Q: What are the two sequences?

A: The target is a putative DNA damage response protein from fungi: MSALTNPVNWILAAVLGYISYNFFAAAAAPELPPPRPKLPALVFKEYTPKELTEFDGRTDDTRILIAVQGKIFDVTRGRNFYGPGGPYGNFAGRDASRGLAKNSFDSEMLVPVDGPIDKLEDLTDDEKEALSDWAMHFEGKYQHVGTLVENKN

The starting binder is a nanobody: QVQLQESGGGLVQPGGSLRLSCTASESLSSILIVGWYRQISGKERELVARIATKNGGTDYSDSVKGRFTITRDNTKNTVYLQMNSLKRGDTAVYYCNAIFFRSGDLQSIWGQGTQVTVSS

The two are predicted to dock like this:
């Protein structure tokens, strides 16, 4: 009967109300922060080897594109691997097919960007299989954003 | 999961030599690249040397070419960094890194690091 007349009960109710309000206010999902501005979406297009070189991740605002078996992938999210200083950073903005197939860093793995696309006619069956495994990795993880086409004369 | 254990660091005088070792918990044939990186105090981690484990091809930063040599021993699952003609500027924590596929995904694993100090 006297629960409403005992001031300790009102203080306890206020404390519990305060704690509950703060718990639920803190637990209430705030609006997500706005996403960081992203680089503009790439339209699927053809790239020449020369055009591809512009996408080498030289700054944080520059996308990283890599060509594999004639397909071009946006690997910008994989900057730890394909960006400057990464283990495959030498392939940024280039046709990586030969180097990935042979697991080689030699400069000969990168054909001149002014010349014809590497035809890969000398790859062994094991090297073709390795390259196919890489292509599957890129297809599964990165956006396919274009195709590699010959330079125009 | 690949694990890497570095050893061989220590204190050495300028002009001296050290050999670092990086032993992998799996066969080197299942690893694409093993690399040595270093972190000089107050700077970002930088590549020193790397080796493609299938064909043995190597790559060196300009600052160490001619002084450092990376090699492998597949029977011990170990990659070595022979460091000759050491300079005070080579003082850093040296890290081993391995790049490999696991379940279709590319992975990067680091060792704990080993301190190299070049001082008189």
């Amino acid at each position: 009967m006297s629960a409403l007349t005992n001031p300790v009960n009102w203080i306890l109710a206020a404390v519990l109300g305060y704690i509950s309000y703060n718990f639920f206010a803190a637990a209430a999902a705030p609006e997500l922060p706005p996403p960081r501005p992203k680089l503009p979406a790439l339209v699927f297009k053809e790239y020449t080897p020369k055009e591809l070189t512009e996408f080498d991740g030289r700054t944080d605002d520059t996308r990283i594109l890599i060509a594999v078996q004639g397909k071009i992938f946006d690997v910008t999210r994989g900057r730890n691997f394909y960006g400057p200083g990464g283990p495959y950073g030498n392939f940024a903005g280039r046709d990586a097919s030969r180097g990935l197939a042979k697991n080689s860093f030699d400069s000969e793995m990168l054909v001149p960007v002014d010349g014809p696309i590497d035809k890969l006619e000398d790859l062994t069956d094991d090297e073709k299989e390795a390259l196919s495994d890489w292509a599957m990795h890129f297809e599964g993880k990165y956006q396919h954003v274009g195709t590699l086409v010959e330079n125009k004369n | 999961q690949v694990q890497l254990q570095e050893s061989g660091g220590g204190l050495v005088q300028p002009g001296g030599s050290l050999r670092l070792s990086c032993t992998a918990s799996e066969s080197l044939s299942s690893i694409l690249i093993v690399g040595w990186y270093r972190q000089i105090s107050g700077k970002e981690r930088e590549l020193v040397a790397r080796i493609a484990t299938k064909n043995g091809g190597t790559d060196y930063s300009d600052s160490v070419k001619g002084r450092f040599t990376i090699t492998r021993d597949n029977t011990k699952n170990t990659v070595y960094l022979q460091m000759n003609s050491l300079k005070r500027g080579d003082t850093a924590v040296y890290y081993c890194n391995a790049i490999f596929f696991r379940s279709g995904d590319l992975q990067s694993i680091w060792g704990q690091g080993t301190q190299v100090t070049v001082s008189s």

Q: Where do they meet?

A: The target site combines helical residues, including Phe81, Trp134, His137 and Lys141, with loops carrying Pro87, Tyr88 and Asn103 through Asp106. The binder's CDR1 and CDR2 mostly meet the loops, and its CDR3 mostly the helices. Numbering runs sequentially along each chain, without an antibody scheme. All structures and binding outcomes here are computed rather than measured.

Q: Each variant is compared with the parent sequence, the best so far. What does Ser108→Val in CDR3 do?

A: It ranks lower. Both side chains lie against the target's Phe81, and the binder's Ile99 even gains contact with the target's Tyr88. The contacts do not explain the drop, and serine stays.

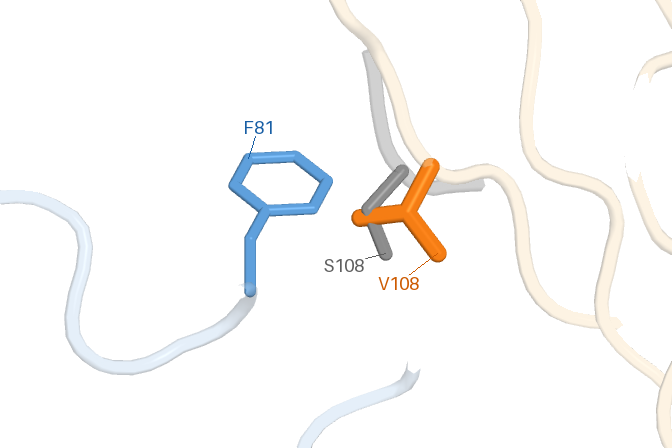
Ser108→Val beside the target's Phe81, with the old side chain gray, the new one orange and target residues blue. Each close-up shows one of several predicted models, with close polar atoms joined by dashes; the discussion ignores those that don't recur across predictions.

Q: What about Val34→Met + Gln107→Val?

A: The ranking is about the same, so neither edit is kept. Position 34 in CDR1 has no consistent target contact with either residue, and position 107 in CDR3 only grazes the target's Phe81 before and after.

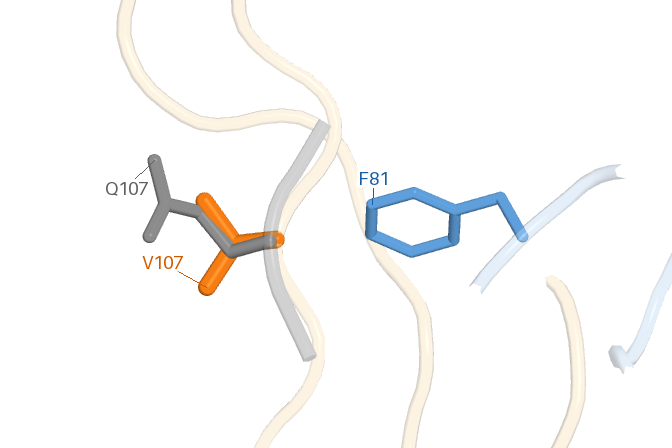
Gln107→Val near the target's Phe81.

Q: And Ile99→Asp in CDR3?

A: The calculation disfavors it. Isoleucine rests against the target's Phe81 and Pro87, and aspartate trades those contacts for a hydrogen bond to the target's Tyr88. One polar bond probably cannot repay the lost packing and the cost of putting a charge among nonpolar rings.

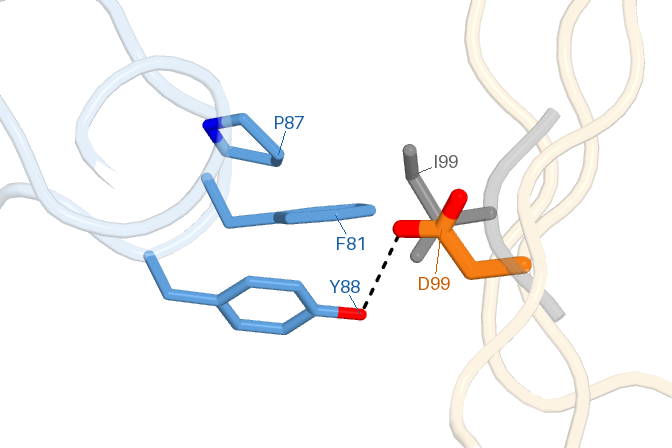
Ile99→Asp with the target's Phe81, Pro87 and Tyr88.

Q: How does Ile99→His + Asp105→Ser fare?

A: It ranks far lower, with no reliable binding pose predicted. These CDR3 edits replace both the isoleucine against the target's Phe81 and Pro87 and the aspartate forming a salt bridge with its Lys141. Either or both could be responsible.

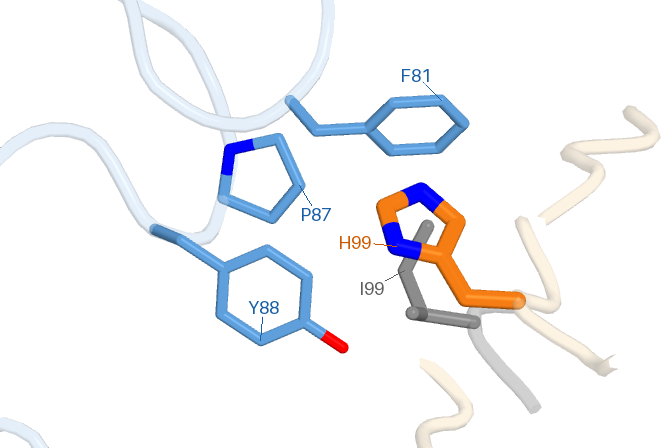
Ile99→His with the target's Phe81, Pro87 and Tyr88.

Q: What happens with Leu32→Met + Gly104→Pro?

A: This pair is strongly disfavored, and the binder's placement becomes uncertain. In the parent sequence, CDR1's Leu32 lies against the target's Trp134 and makes a backbone hydrogen bond to its Asn103, while CDR3's Gly104 just brushes its His137. Methionine may fit less well, or proline may restrict the loop, but the effects cannot be separated.

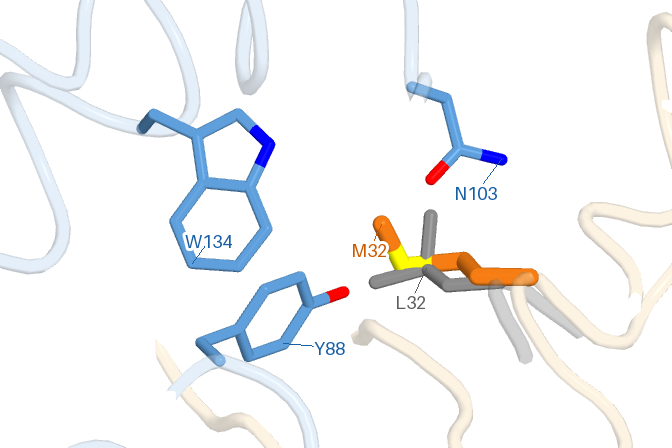
Leu32→Met with the target's Tyr88, Asn103 and Trp134.

Q: What does Ile99→Phe do?

A: It ranks far lower, without a dependable pose. Phenylalanine is hydrophobic like isoleucine, but its rigid ring is probably too bulky for the space by the target's Phe81 and Pro87.

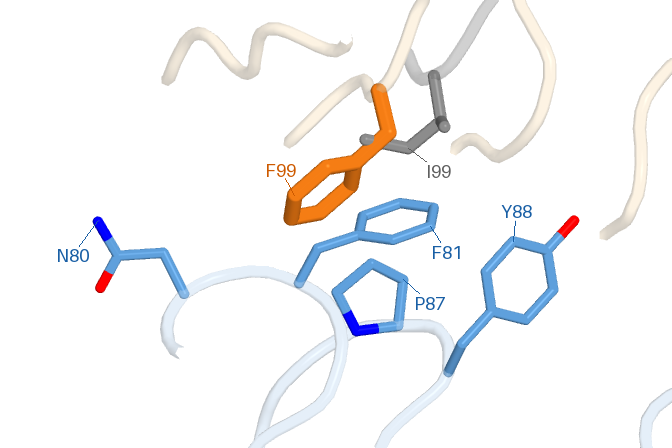
Ile99→Phe with the target's Phe81, Pro87 and Tyr88.

Q: And Phe101→Leu + Leu106→Phe in CDR3?

A: The calculation strongly disfavors them and yields no trustworthy pose. The binder's Phe101 normally meets the target's Trp134 and His137, and its Leu106 meets the target's Phe81 and Trp134. Swapping the two preserves hydrophobicity, so shape seems to matter in at least one position.

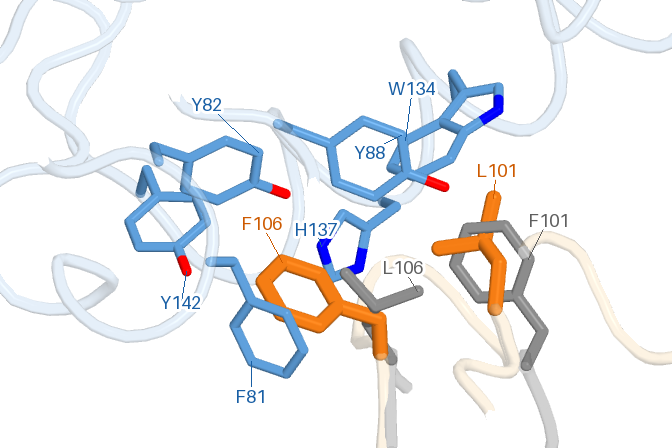
Phe101→Leu + Leu106→Phe laid onto the parent sequence's pose, with the target's Phe81, Trp134 and His137.

Q: What about Phe101→Pro + Leu106→Phe?

A: This also ranks far lower, again with no clear pose. Proline removes the ring facing the target's Trp134 and His137 and constrains the backbone. However, both pairs share Leu106→Phe, so neither isolates the role of Phe101.

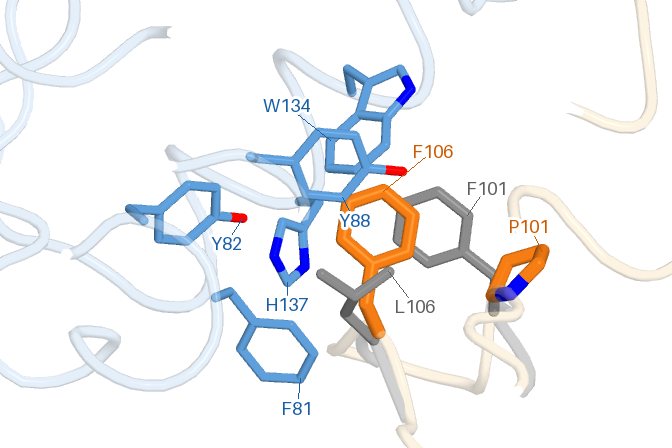
Phe101→Pro + Leu106→Phe laid onto the parent sequence's pose, with the target's Phe81, Trp134 and His137.

Q: How does Arg50→Leu + Gly104→Ser fare?

A: It ranks higher and becomes the parent sequence. In CDR2, leucine keeps arginine's packing against the target's Pro87 and Phe105 but gives up its hydrogen bond to the Pro87 backbone. In CDR3, the binder's Ser104 makes a backbone hydrogen bond to the target's His137, which glycine hardly reaches. This variant alone cannot show which edit helps.

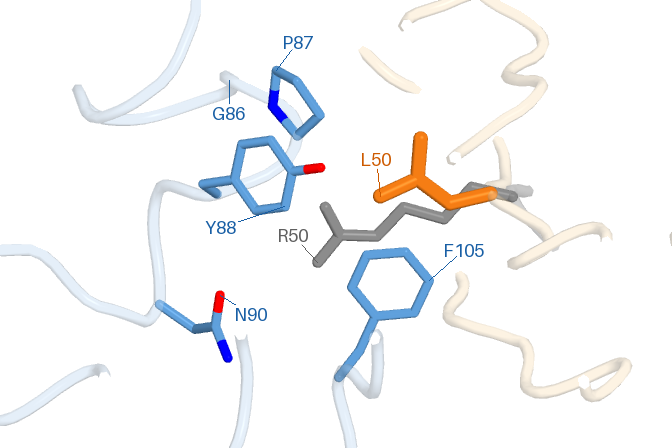
Arg50→Leu with the target's Pro87, Tyr88 and Phe105.

Q: What does Ile33→Leu in CDR1 do?

A: The calculation favors it, and it is carried forward. Both residues nestle against the target's Tyr88 and Phe105, so the contact partners do not explain the gain. Leucine branches farther from the backbone and may fit those rings better.

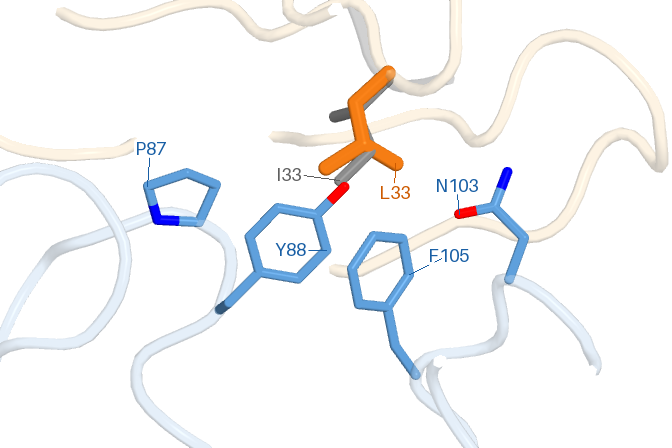
Ile33→Leu with the target's Tyr88 and Phe105.

Q: And the reversal, Leu50→Arg?

A: The ranking barely moves, and leucine stays. Arginine regains the hydrogen bond to the backbone of the target's Pro87 and still meets its Phe105, but no longer packs against Pro87. The binder's Asn55, Asp59 and Ile99 also lose contacts with the target's Asn103, Phe105 and Phe81, respectively. The tie suggests that Gly104→Ser supplies the earlier pair's gain, although position 33 now differs too.

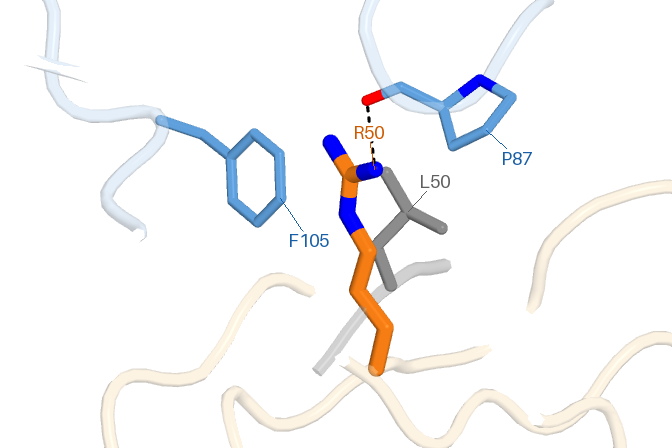
Leu50→Arg with the target's Pro87 and Phe105.

Q: What about Leu33→Tyr?

A: It is strongly disfavored, leaving the pose unresolved. The space by the target's Tyr88 and Phe105 accepts isoleucine or leucine but probably cannot hold a larger ring with a hydroxyl group.

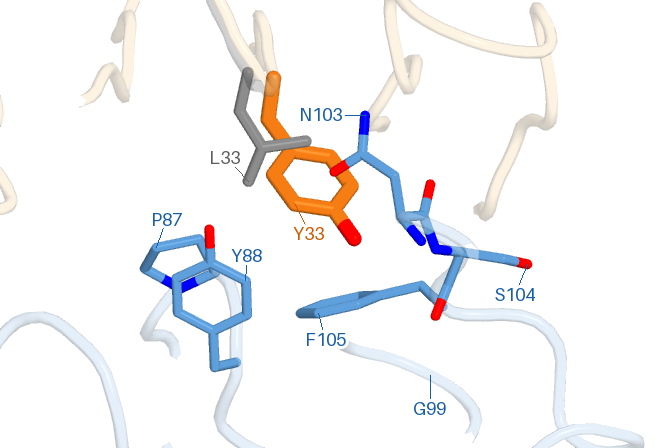
Leu33→Tyr with the target's Tyr88, Asn103 and Phe105.

Q: How does Lys54→Gly in CDR2 fare?

A: It ranks about level and is not kept. Neither residue makes lasting contact with the target. The neighboring Asn55 loses its hydrogen bond to the backbone of the target's Asn103, at no evident cost.

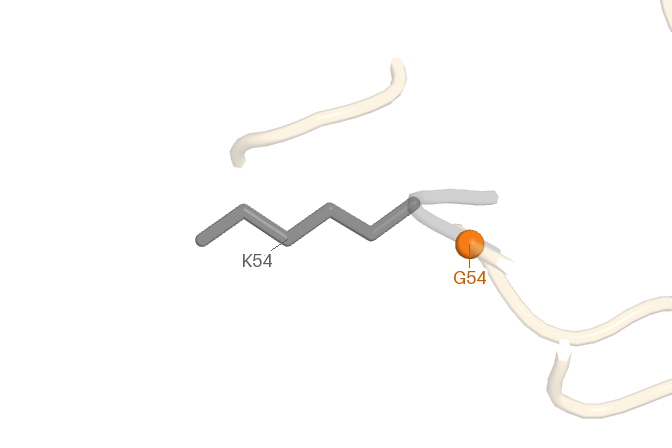
Lys54→Gly, with no target residue close enough to be drawn.

Q: What does Leu106→Phe do by itself?

A: It ranks far lower, and no credible pose emerges. Leucine here touches the target's Phe81, Trp134 and His137, a cluster that a phenyl ring probably crowds. This edit could account for both earlier pairs containing it, leaving the tolerance of the binder's position 101 unknown.

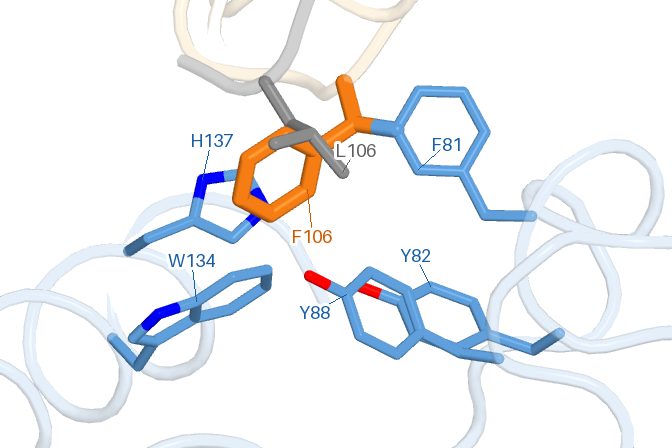
Leu106→Phe with the target's Phe81, Trp134 and His137.

Q: And Ile99→Val?

A: The calculation disfavors it. In this parent sequence, isoleucine reaches the target's Phe81, Pro87 and Tyr88, whereas valine, one carbon smaller, keeps only Phe81. Together with aspartate and phenylalanine, this suggests the position needs a nonpolar side chain of closely matched size.

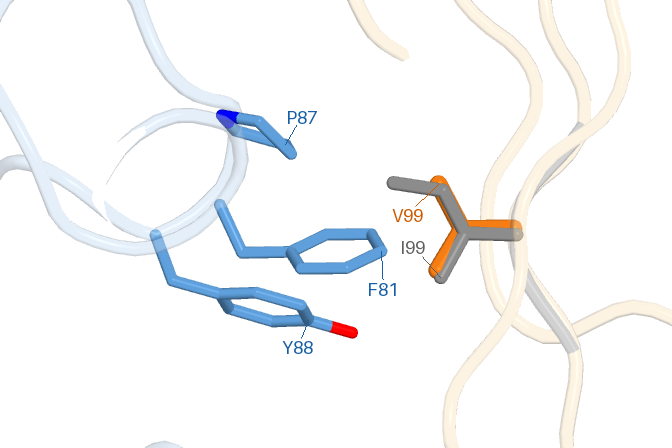
Ile99→Val with the target's Phe81, Pro87 and Tyr88.

Q: What happens with Gly57→Ser in CDR2?

A: It ranks higher and joins the parent sequence. Glycine only skims the target's Phe105, whereas serine sits against the target's Ser104 and hydrogen-bonds to the Phe105 backbone. A small polar side chain plausibly fills a gap and anchors CDR2 to this loop.

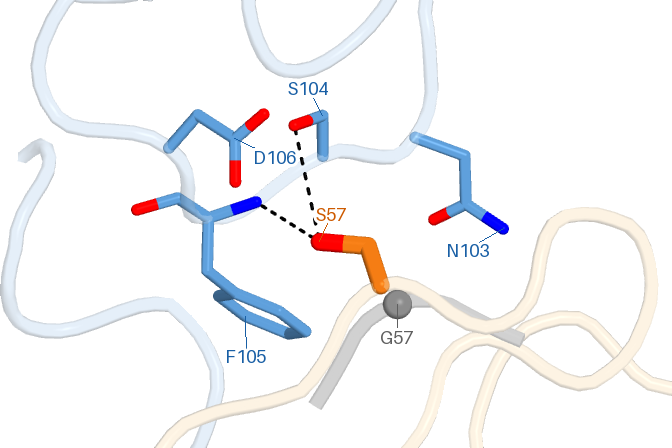
Gly57→Ser with the target's Ser104 and Phe105.

Q: What about Val34→Met alone?

A: The ranking is essentially unchanged, so valine stays. As before, neither side chain consistently reaches the target.

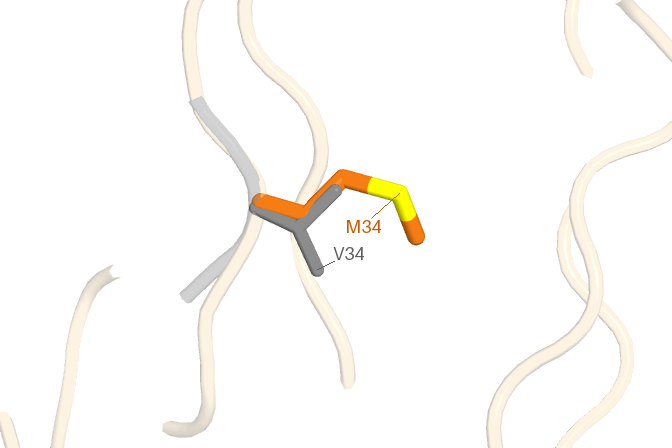
Val34→Met, with no target residue close enough to be drawn.

Q: Which design is best overall?

A: The one carrying Ile33→Leu + Arg50→Leu + Gly57→Ser + Gly104→Ser ranks far higher than the start and has a confidently predicted interface. Its sequence is: QVQLQESGGGLVQPGGSLRLSCTASESLSSILLVGWYRQISGKERELVALIATKNGSTDYSDSVKGRFTITRDNTKNTVYLQMNSLKRGDTAVYYCNAIFFRSSDLQSIWGQGTQVTVSS

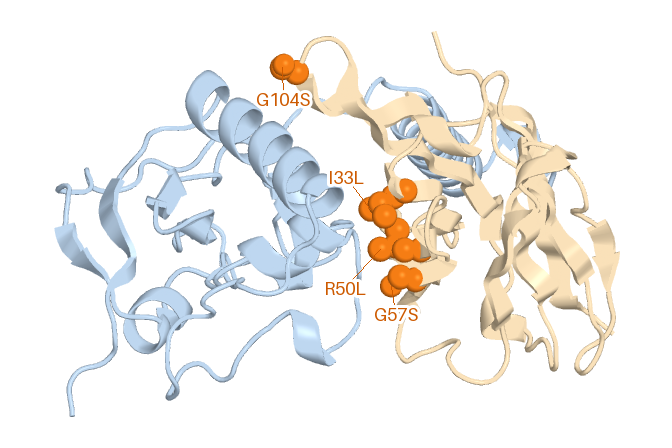
The whole final complex, with the target pale blue, the binder pale orange and side chains that differ from the start as orange spheres.

Q: What does this target want from a binder?

A: The predictions favor well-fitted aliphatic side chains against its rings: Leu33 at the target's Tyr88 and Phe105, Ile99 at its Phe81 and Pro87, and Leu106 at its Phe81 and Trp134. They also favor small polar residues nearby: Ser57 bonding to the target's Phe105 backbone, Ser108 beside its Phe81 and, less directly shown, Ser104 with a backbone bond to its His137.

The modelled interface also uses the binder's Leu32 and Phe101 against the target's Trp134, Asn55 against the backbone of its Lys102 and Asn103, and Asp105 opposite its Lys141, though none is tested alone. Binder position 50 accepts leucine or arginine, and the edits at 34, 54 and 107 matter little. The predictions argue against aspartate or the shorter valine at 99, valine at 108 and, most strongly, bulky aromatic replacements at 33, 99 and 106.